Engineer: One arginine stands out on this target, a long, positively charged side chain on a helix face otherwise rich in isoleucine. The target is a DUF721 domain-containing protein from Bacteroidota, and the binder is a nanobody. The sequences are these.
Target: MRKSYPQSIDQVVNEYLKALKIDKKLLEIRTANRWDEIIGKKIANATTKIYVEKQKLYVFISSPVIKQELFIIKDGIIKRFNELAGEQLINDIIFK
Starting nanobody: QVQLVESGGGLVQTGGSLRLSCAASGRTFSLYNMGWFRQAPGKEREFVSSINSDDGSTFYANSVKGRFTISRDNAKNTVYLQMNSLKAEDTAVYYCAATLLTLGGIARPEDYDYWGQGTQVTVSS
What does the starting design do around that arginine?

Analyst: It is Arg80, counting sequentially along each chain rather than by an antibody scheme. The structures and effects discussed here are all computed, from modelled complexes scored at their interfaces, and none is measured. In the starting model, the binder's CDR3 covers Arg80 and its neighbors: Leu101 packs on the target's Ile73 and Arg80, Leu100 sits on Ile43, Glu69 and Ile73, and Thr102 bonds to Ile38, Gly40 and Arg80. Asp113, late in CDR3, also touches Ile73. CDR1 and CDR2 work the edge, with Thr28 and Tyr32 hydrogen bonding to Glu69, Leu31 packing on Lys42, and Asp54 reaching the Gly40-Lys41 loop.

Engineer: Take Y32Q/L101V first, one mutation in CDR1 and one in CDR3. How does the mutant compare with the parent sequence, which is still the starting design?

Analyst: The pair is predicted to be strongly damaging, so the parent sequence stays. Tyr32 had a hydrogen bond to the target's Glu69, and Leu101 packed on Ile73 and Arg80. The mutant's model never settles into a trustworthy pose, so there are no new contacts to interpret, and the pair can't tell us which mutation is responsible.

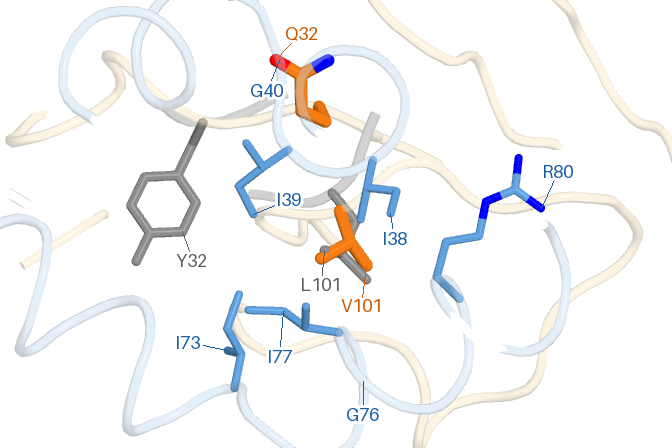
Close-up of Y32Q/L101V near target residues Ile73, Gly76, Ile77 and Arg80, with the old side chains gray, the new ones orange and the target blue. Throughout, dashed lines are the polar contacts of just the one model drawn; the discussion ignores those that don't recur across predictions.

Engineer: What about L31I/L100M, which reshapes one greasy side chain in CDR1 and another in CDR3?

Analyst: A large negative effect is predicted, and the parent sequence is kept. Leu31 loses most of its packing on the target's Lys42 once it becomes Ile. Met100 keeps Leu100's contacts with Ile43, Glu69 and Ile73 and adds Leu70. Elsewhere, Thr28 loses its hydrogen bond to Glu69. The weaker contact at 31 may contribute, but the mutations came together and the cost can't be divided.

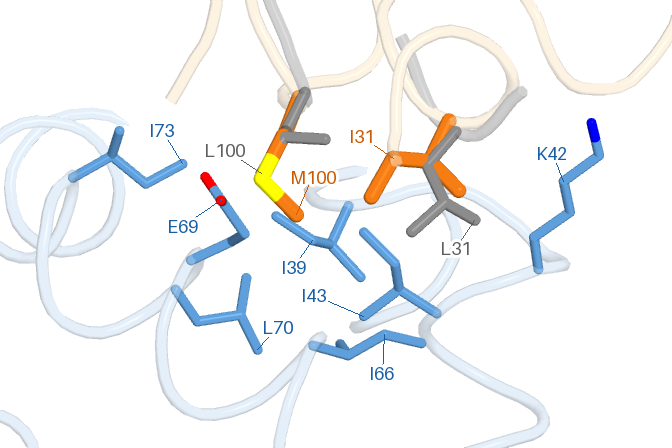
Close-up of L31I/L100M with target residues Lys42, Ile43, Glu69, Leu70 and Ile73.

Engineer: S30W/T102F puts a large aromatic ring in CDR1 and another in CDR3. Does the added bulk matter?

Analyst: Hardly: the mutant is predicted to be tolerated, level with the parent sequence, which is retained. Trp30 keeps the backbone hydrogen bond to Lys42 and also packs on that residue. Phe102 gives up Thr102's side-chain hydrogen bond to the backbone of Gly40, but packs on Ile39 and Gly40, while its own backbone still bonds to Ile38 and Arg80. New packing may offset the lost polar contact.

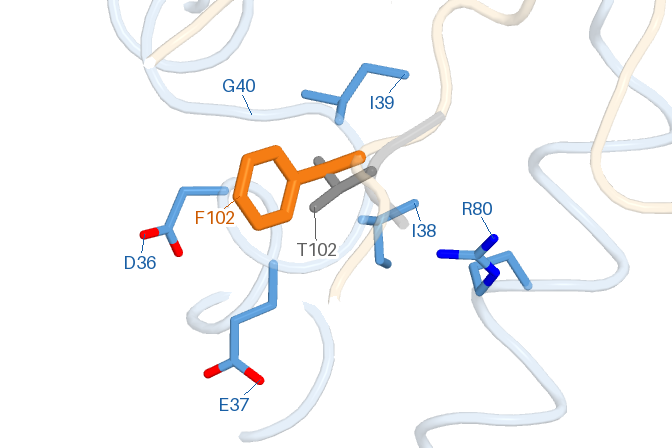
Close-up of T102F with target residues Ile38, Ile39, Gly40 and Arg80.

Engineer: Now I106L/D113H, both in CDR3. Position 113 changes from an acid to an imidazole ring.

Analyst: This mutant is predicted to be advantageous and becomes the parent sequence. The contacts don't show clearly why. Residue 106 has no steady contact with the target before or after, and residue 113 packs on Ile73 either way. Nearby, Leu101 gains Ile77 and Leu103 gains Arg80, yet Thr28 loses its bond to Glu69 and Thr102 loses its bonds to Gly40 and Arg80. Credit belongs to the pair.

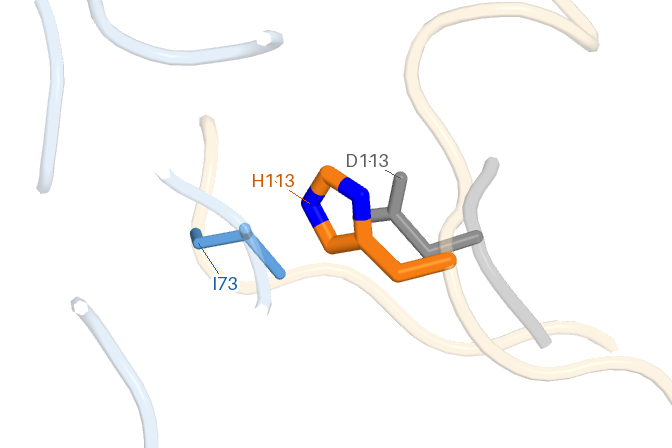
Close-up of D113H beside target residue Ile73.

Engineer: On that new parent sequence, L101V appears alone. What does trimming this CDR3 side chain do?

Analyst: The predicted effect is close to nil, and the parent sequence doesn't change. Leu101 packs on the target's Gly76, Ile77 and Arg80; the smaller Val only grazes Ile38, Ile39, Ile73 and Arg80. Tyr32 gains packing on Glu69 and Asp54 gains Lys42, which may compensate. The result also casts suspicion on Y32Q in the earlier pair, though the background has changed since then.

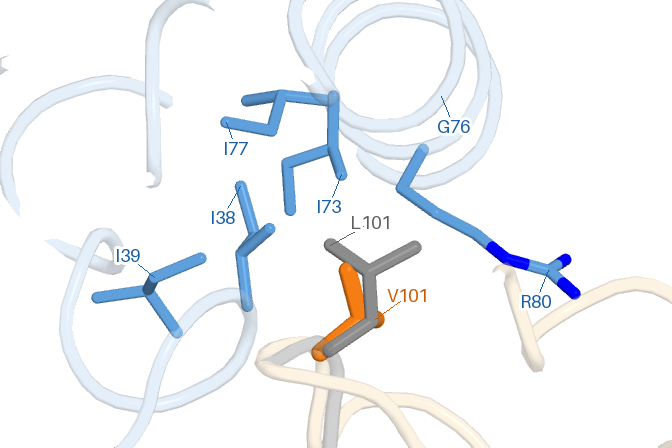
Close-up of L101V with target residues Ile38, Ile39, Ile73, Ile77 and Arg80.

Engineer: And L31M, the CDR1 position again, this time by itself?

Analyst: It is predicted to be harmless, neither better nor worse, and is not carried forward. Leu31 packs on Lys42, whereas Met31 leaves that lysine for Ile43, Ile66 and Glu69. Both side chains are nonpolar and similar in size, so one set of contacts plausibly stands in for the other.

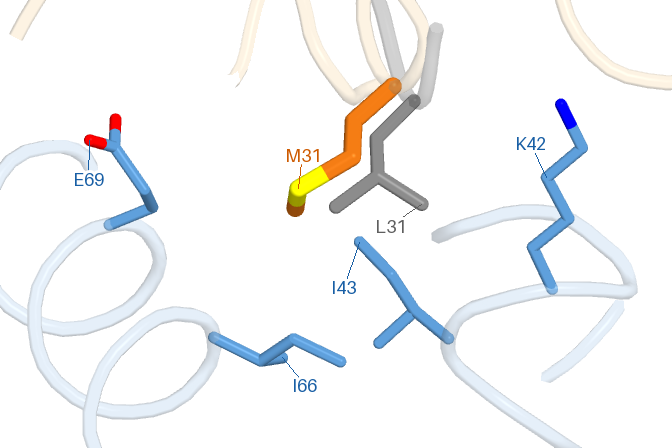
Close-up of L31M with target residues Lys42, Ile43, Ile66 and Glu69.

Engineer: G104W/D111Y adds two aromatic residues to CDR3, one of them in place of an acid. What is the verdict?

Analyst: Predicted to be harmful, so the parent sequence stands. Asp111 forms a salt bridge with Arg80. Tyr111 packs on Lys79, Arg80 and Glu83 and hydrogen bonds to Glu83, but it has no charge to pair with the arginine. Trp104 touches Arg80 only lightly, as Gly104 did. Losing the opposite charge is a likely part of the cost, though G104W can't be cleared.

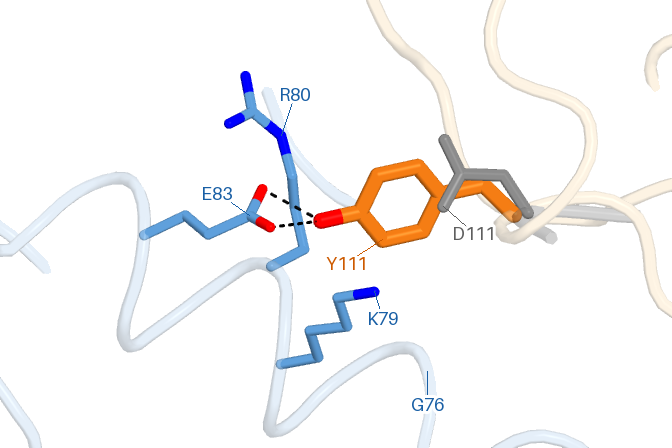
Close-up of D111Y with target residues Lys79, Arg80 and Glu83.

Engineer: Back to CDR3 position 101 with L101I, which keeps the size and moves the branch. Does so small a change register?

Analyst: It does, and the predicted effect is positive, so L101I joins the parent sequence. The direct contacts don't explain it: Ile101 keeps Gly76 and Arg80 but drops Ile77. Tyr32 gains packing on Glu69 and Asp54 gains Lys42, but the same two gains accompanied L101V without any benefit. Arg108 also moves against Arg80, and two like charges are no obvious advantage.

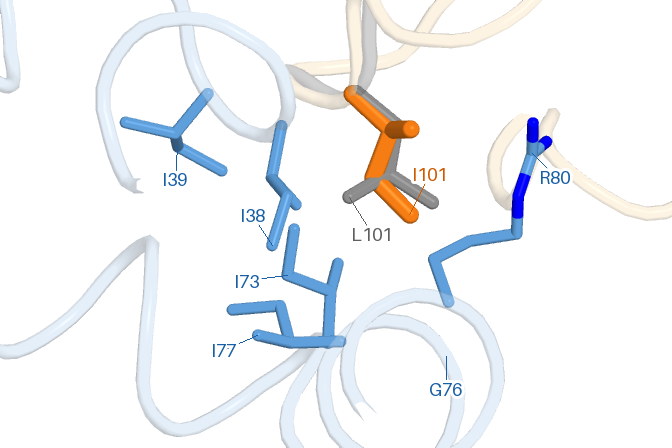
Close-up of L101I with target residues Ile73, Gly76, Ile77 and Arg80.

Engineer: I101Y/H113L changes two CDR3 positions that have both moved before. How does the mutant fare?

Analyst: It is predicted to be helpful and becomes the new parent sequence. Ile101 packed on Gly76 and Arg80 alone; Tyr101 covers Ile39, Ile73, Gly76, Ile77 and Arg80. Leu113 packs on Ile73, just as His113 did. A large aromatic side chain can cover more of this greasy surface, which probably helps, but the pair alone doesn't say how much each mutation gives.

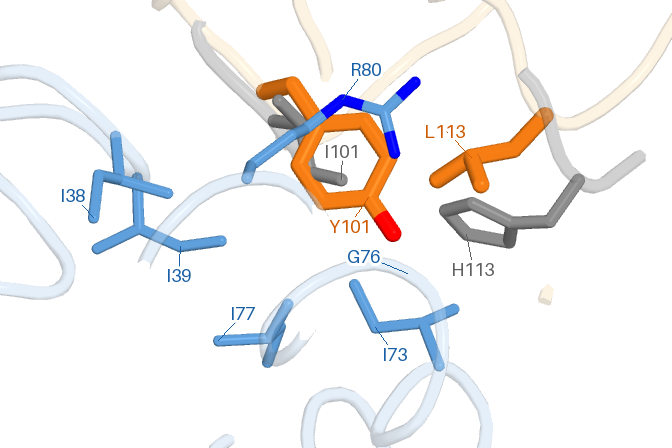
Close-up of I101Y/H113L with target residues Ile39, Ile73, Gly76, Ile77 and Arg80.

Engineer: Then Y101I should help separate them, since it restores Ile101 while leaving Leu113 in place.

Analyst: The reversal is predicted to be strongly damaging, and Tyr101 stays in the parent sequence. Ile101 falls back to Gly76 and Arg80, losing Ile39, Ile73 and Ile77. Glu110 gains a salt bridge with Arg80, but that doesn't rescue the mutant. With Leu113 present, Tyr101 clearly matters, and the likely reason is its larger packing surface.

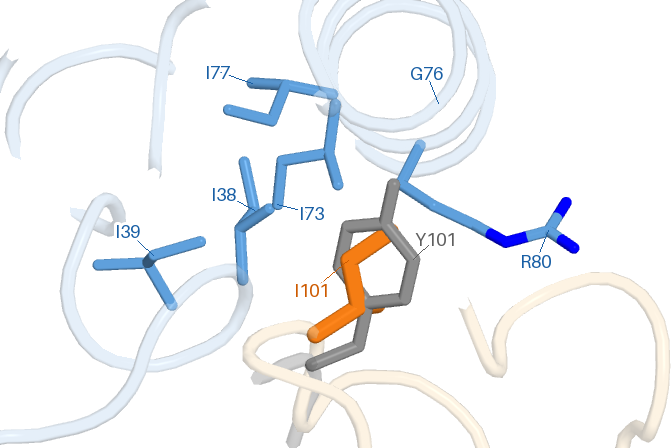
Close-up of Y101I with target residues Ile39, Ile73, Gly76, Ile77 and Arg80.

Engineer: Does Y101H, a smaller and more polar ring, serve the same purpose?

Analyst: Not in the models: the predicted effect is strongly negative, and the parent sequence is unchanged. His101 still packs on Ile39 and Arg80 but loses Ile73, Gly76 and Ile77. Thr28's hydrogen bond and Tyr32's packing, both on Glu69, disappear too. A smaller, more polar ring probably suits this isoleucine-rich patch less well.

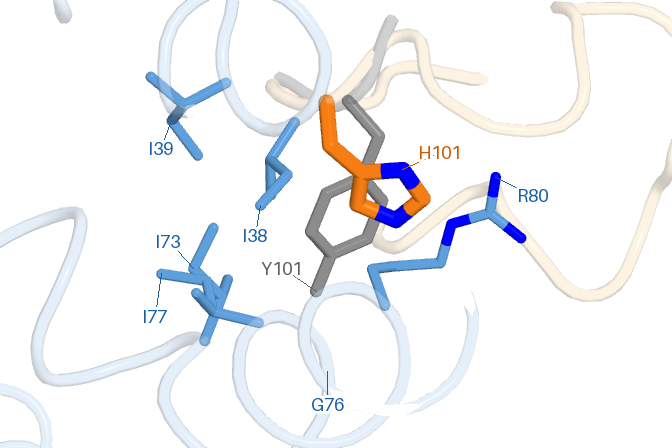
Close-up of Y101H with target residues Ile39, Ile73, Gly76, Ile77 and Arg80.

Engineer: Y101W/D111T goes larger at 101 and removes the acid at 111. Which way does that go?

Analyst: Down, and a long way: the mutant is predicted to be highly damaging, so it is set aside. Trp101 holds every target contact Tyr101 had and adds Ile38, so missing contacts at 101 aren't the explanation. Thr111 has no steady contact, which ends Asp111's salt bridge with Arg80. That lost charge pairing is a reasonable suspect, but the joint change doesn't prove it or excuse Trp101.

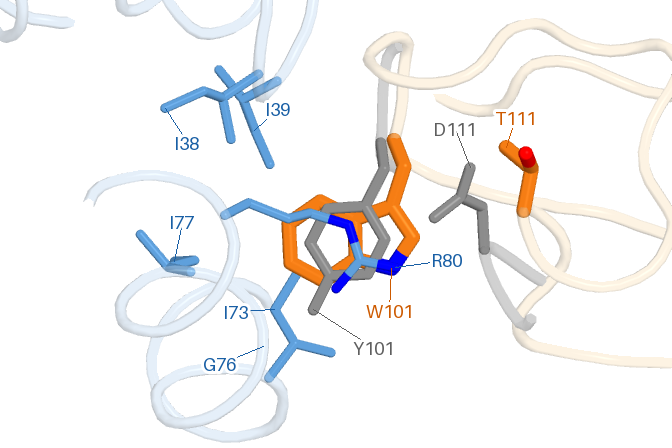
Close-up of Y101W/D111T with target residues Ile38, Ile39, Ile73, Ile77 and Arg80.

Engineer: Away from CDR3, what does T28M/S53D do? It places a longer greasy chain in CDR1 and an acid in CDR2.

Analyst: It is predicted to be very harmful, and the parent sequence remains. Thr28 hydrogen bonds to and packs on Glu69; Met28 shifts to Val65 and Ile66. Asp53 keeps the backbone hydrogen bond to Lys42 and adds a salt bridge with it, while Arg27 gains one with Glu69. Even so, the mutant fails to keep pace. Met can't replace Thr28's polar contact, a possible cause, but the pair leaves it unproven.

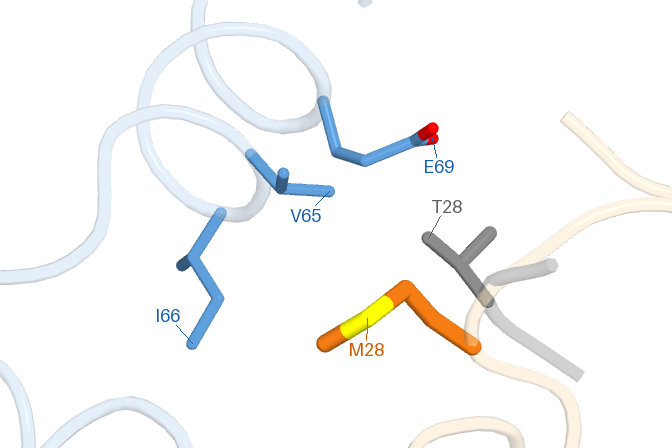
Close-up of T28M with target residues Val65, Ile66 and Glu69.

Engineer: T28I/Y101N revisits both of those regions, with a greasy residue in CDR1 and a small polar one in CDR3.

Analyst: A severe loss is predicted, and neither mutation is carried forward. Ile28 gives up Glu69 and packs on Val65. Asn101 retains only Ile73 from Tyr101's broad set of contacts. Tyr114 gains a hydrogen bond to Glu69, without rescuing the mutant. Asn is small and polar, a poor substitute for an aromatic ring here, but T28I may share the blame.

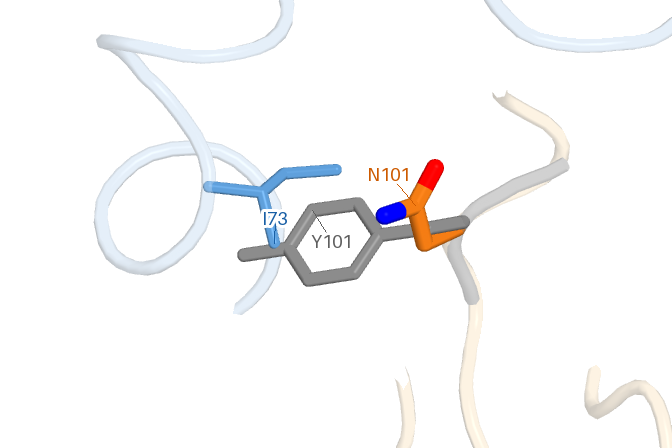
Close-up of Y101N near target residue Ile73, with the old binder laid onto the new pose.

Engineer: And Y101T alone, small but able to hydrogen bond?

Analyst: Strongly damaging again, by prediction, so the parent sequence keeps Tyr101. Thr101 hydrogen bonds to the backbone of Glu37 and Ile38 and packs on Ile38, but abandons all five of Tyr101's packing partners. Thr102 also loses bonds to the backbone of Asp36 and Gly40. The new polar contacts apparently don't repay the lost packing.

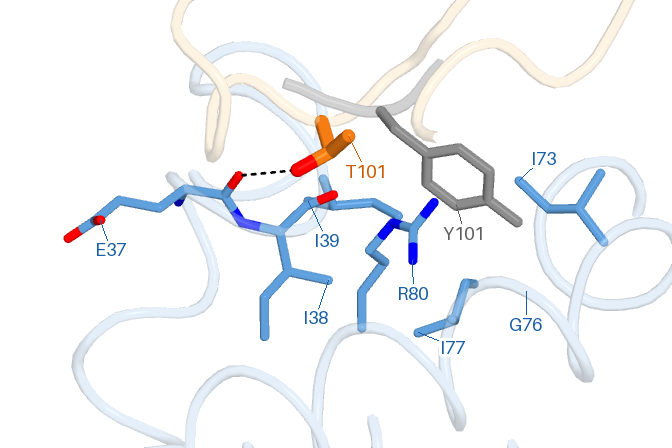
Close-up of Y101T with target residues Glu37, Ile38, Ile73, Ile77 and Arg80.

Engineer: T102I/Y114L makes two CDR3 positions greasier. Thr102 is the busiest hydrogen bonder in the loop, so what happens?

Analyst: Surprisingly little: the mutant is predicted to be tolerated, on a par with the parent sequence, which stays. Thr102's side chain bonds to the backbone of Asp36, Glu37, Ile38 and Gly40. Ile102 loses all of those but keeps the backbone-to-backbone bond with Ile38 and packs on Glu37 and Gly40. Tyr114 only grazed Ile72 and Ile73, and Leu114 has no steady contact. The surviving backbone bond may be enough to hold the loop.

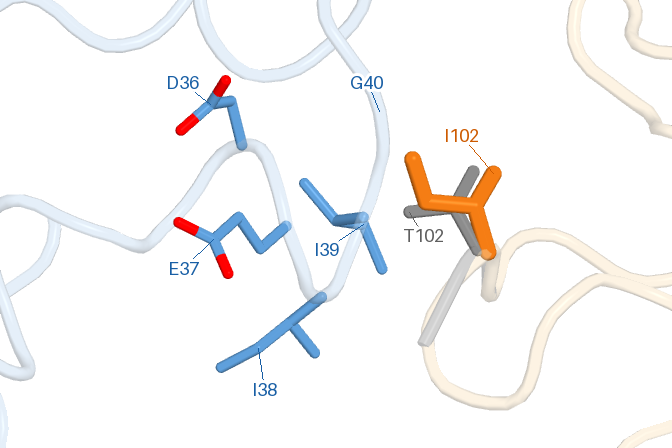
Close-up of T102I with target residues Asp36, Glu37, Ile38 and Gly40.

Engineer: What of L113I, a change of shape alone in CDR3?

Analyst: It is predicted to be neutral, and the parent sequence is kept. Leu113 and Ile113 both pack on Ile73, and Tyr101 gains a hydrogen bond to that residue's backbone. Two nonpolar side chains of equal size seem interchangeable here.

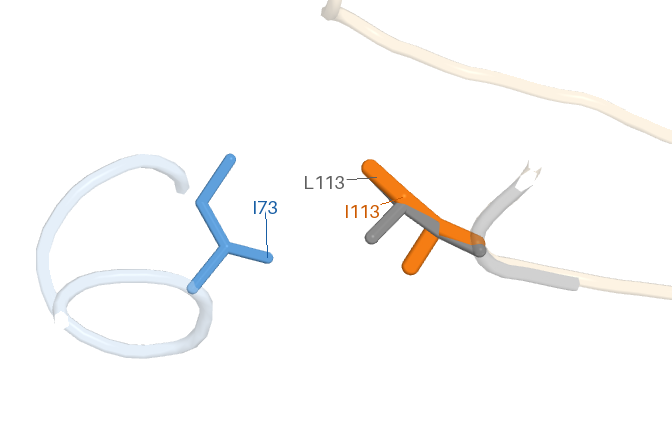
Close-up of L113I beside target residue Ile73.

Engineer: Which sequence is the overall best, then, and how far has it come?

Analyst: The best is the parent sequence that emerged from I101Y/H113L. It differs from the starting design by L101Y, I106L and D113L, and is predicted to be far better. Its modelled interface is confident, though whether it truly binds is unknown.
Final nanobody: QVQLVESGGGLVQTGGSLRLSCAASGRTFSLYNMGWFRQAPGKEREFVSSINSDDGSTFYANSVKGRFTISRDNAKNTVYLQMNSLKAEDTAVYYCAATLYTLGGLARPEDYLYWGQGTQVTVSS

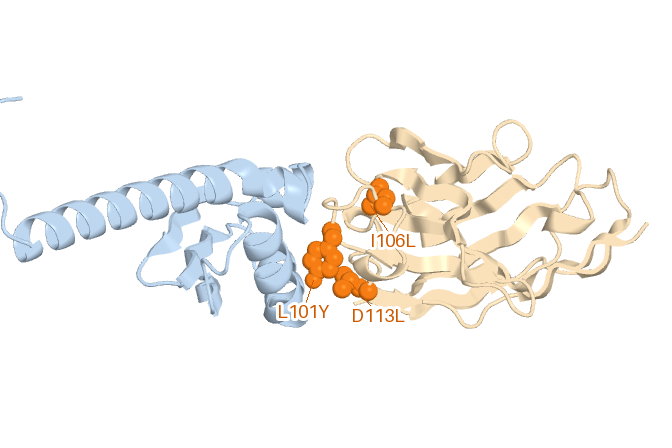
The whole final complex, with the target pale blue, the binder pale orange and the side chains that differ from the start shown as orange spheres.

Engineer: What does this target want from a binder?

Analyst: Above all, the predictions favor a large aromatic side chain at binder position 101, spread over the target's Ile39, Ile73, Gly76, Ile77 and Arg80. Tyr is the best residue tried. Once it is in place, Ile, His and Thr each cost a great deal on their own; Asn and Trp also do badly, but only alongside a second mutation. Contact count isn't everything, since Trp101 touches more and still falls short.

Engineer: And around it?

Analyst: Keep an acid at 111 to pair with Arg80. Both mutants without it do worse, though each carries another mutation. At 113, a nonpolar residue against Ile73 suits, with Leu and Ile equivalent. Position 102 is forgiving: Phe and Ile are tolerated there in pairs, and both preserve the backbone bond to Ile38.

Engineer: What about the CDR1 edge?

Analyst: Leu or Met works at 31. The predictions favor keeping Thr28 and Tyr32, polar side chains facing Glu69, but more tentatively. They were changed only in pairs, and I106L/D113H improved the design even while Thr28's bond was absent. Leu100, resting on Ile43 and Ile73, is likewise best left alone until it is tested singly. The things to avoid are small or polar replacements at 101, loss of the negative charge facing Arg80, and trading Thr28 for a greasy residue.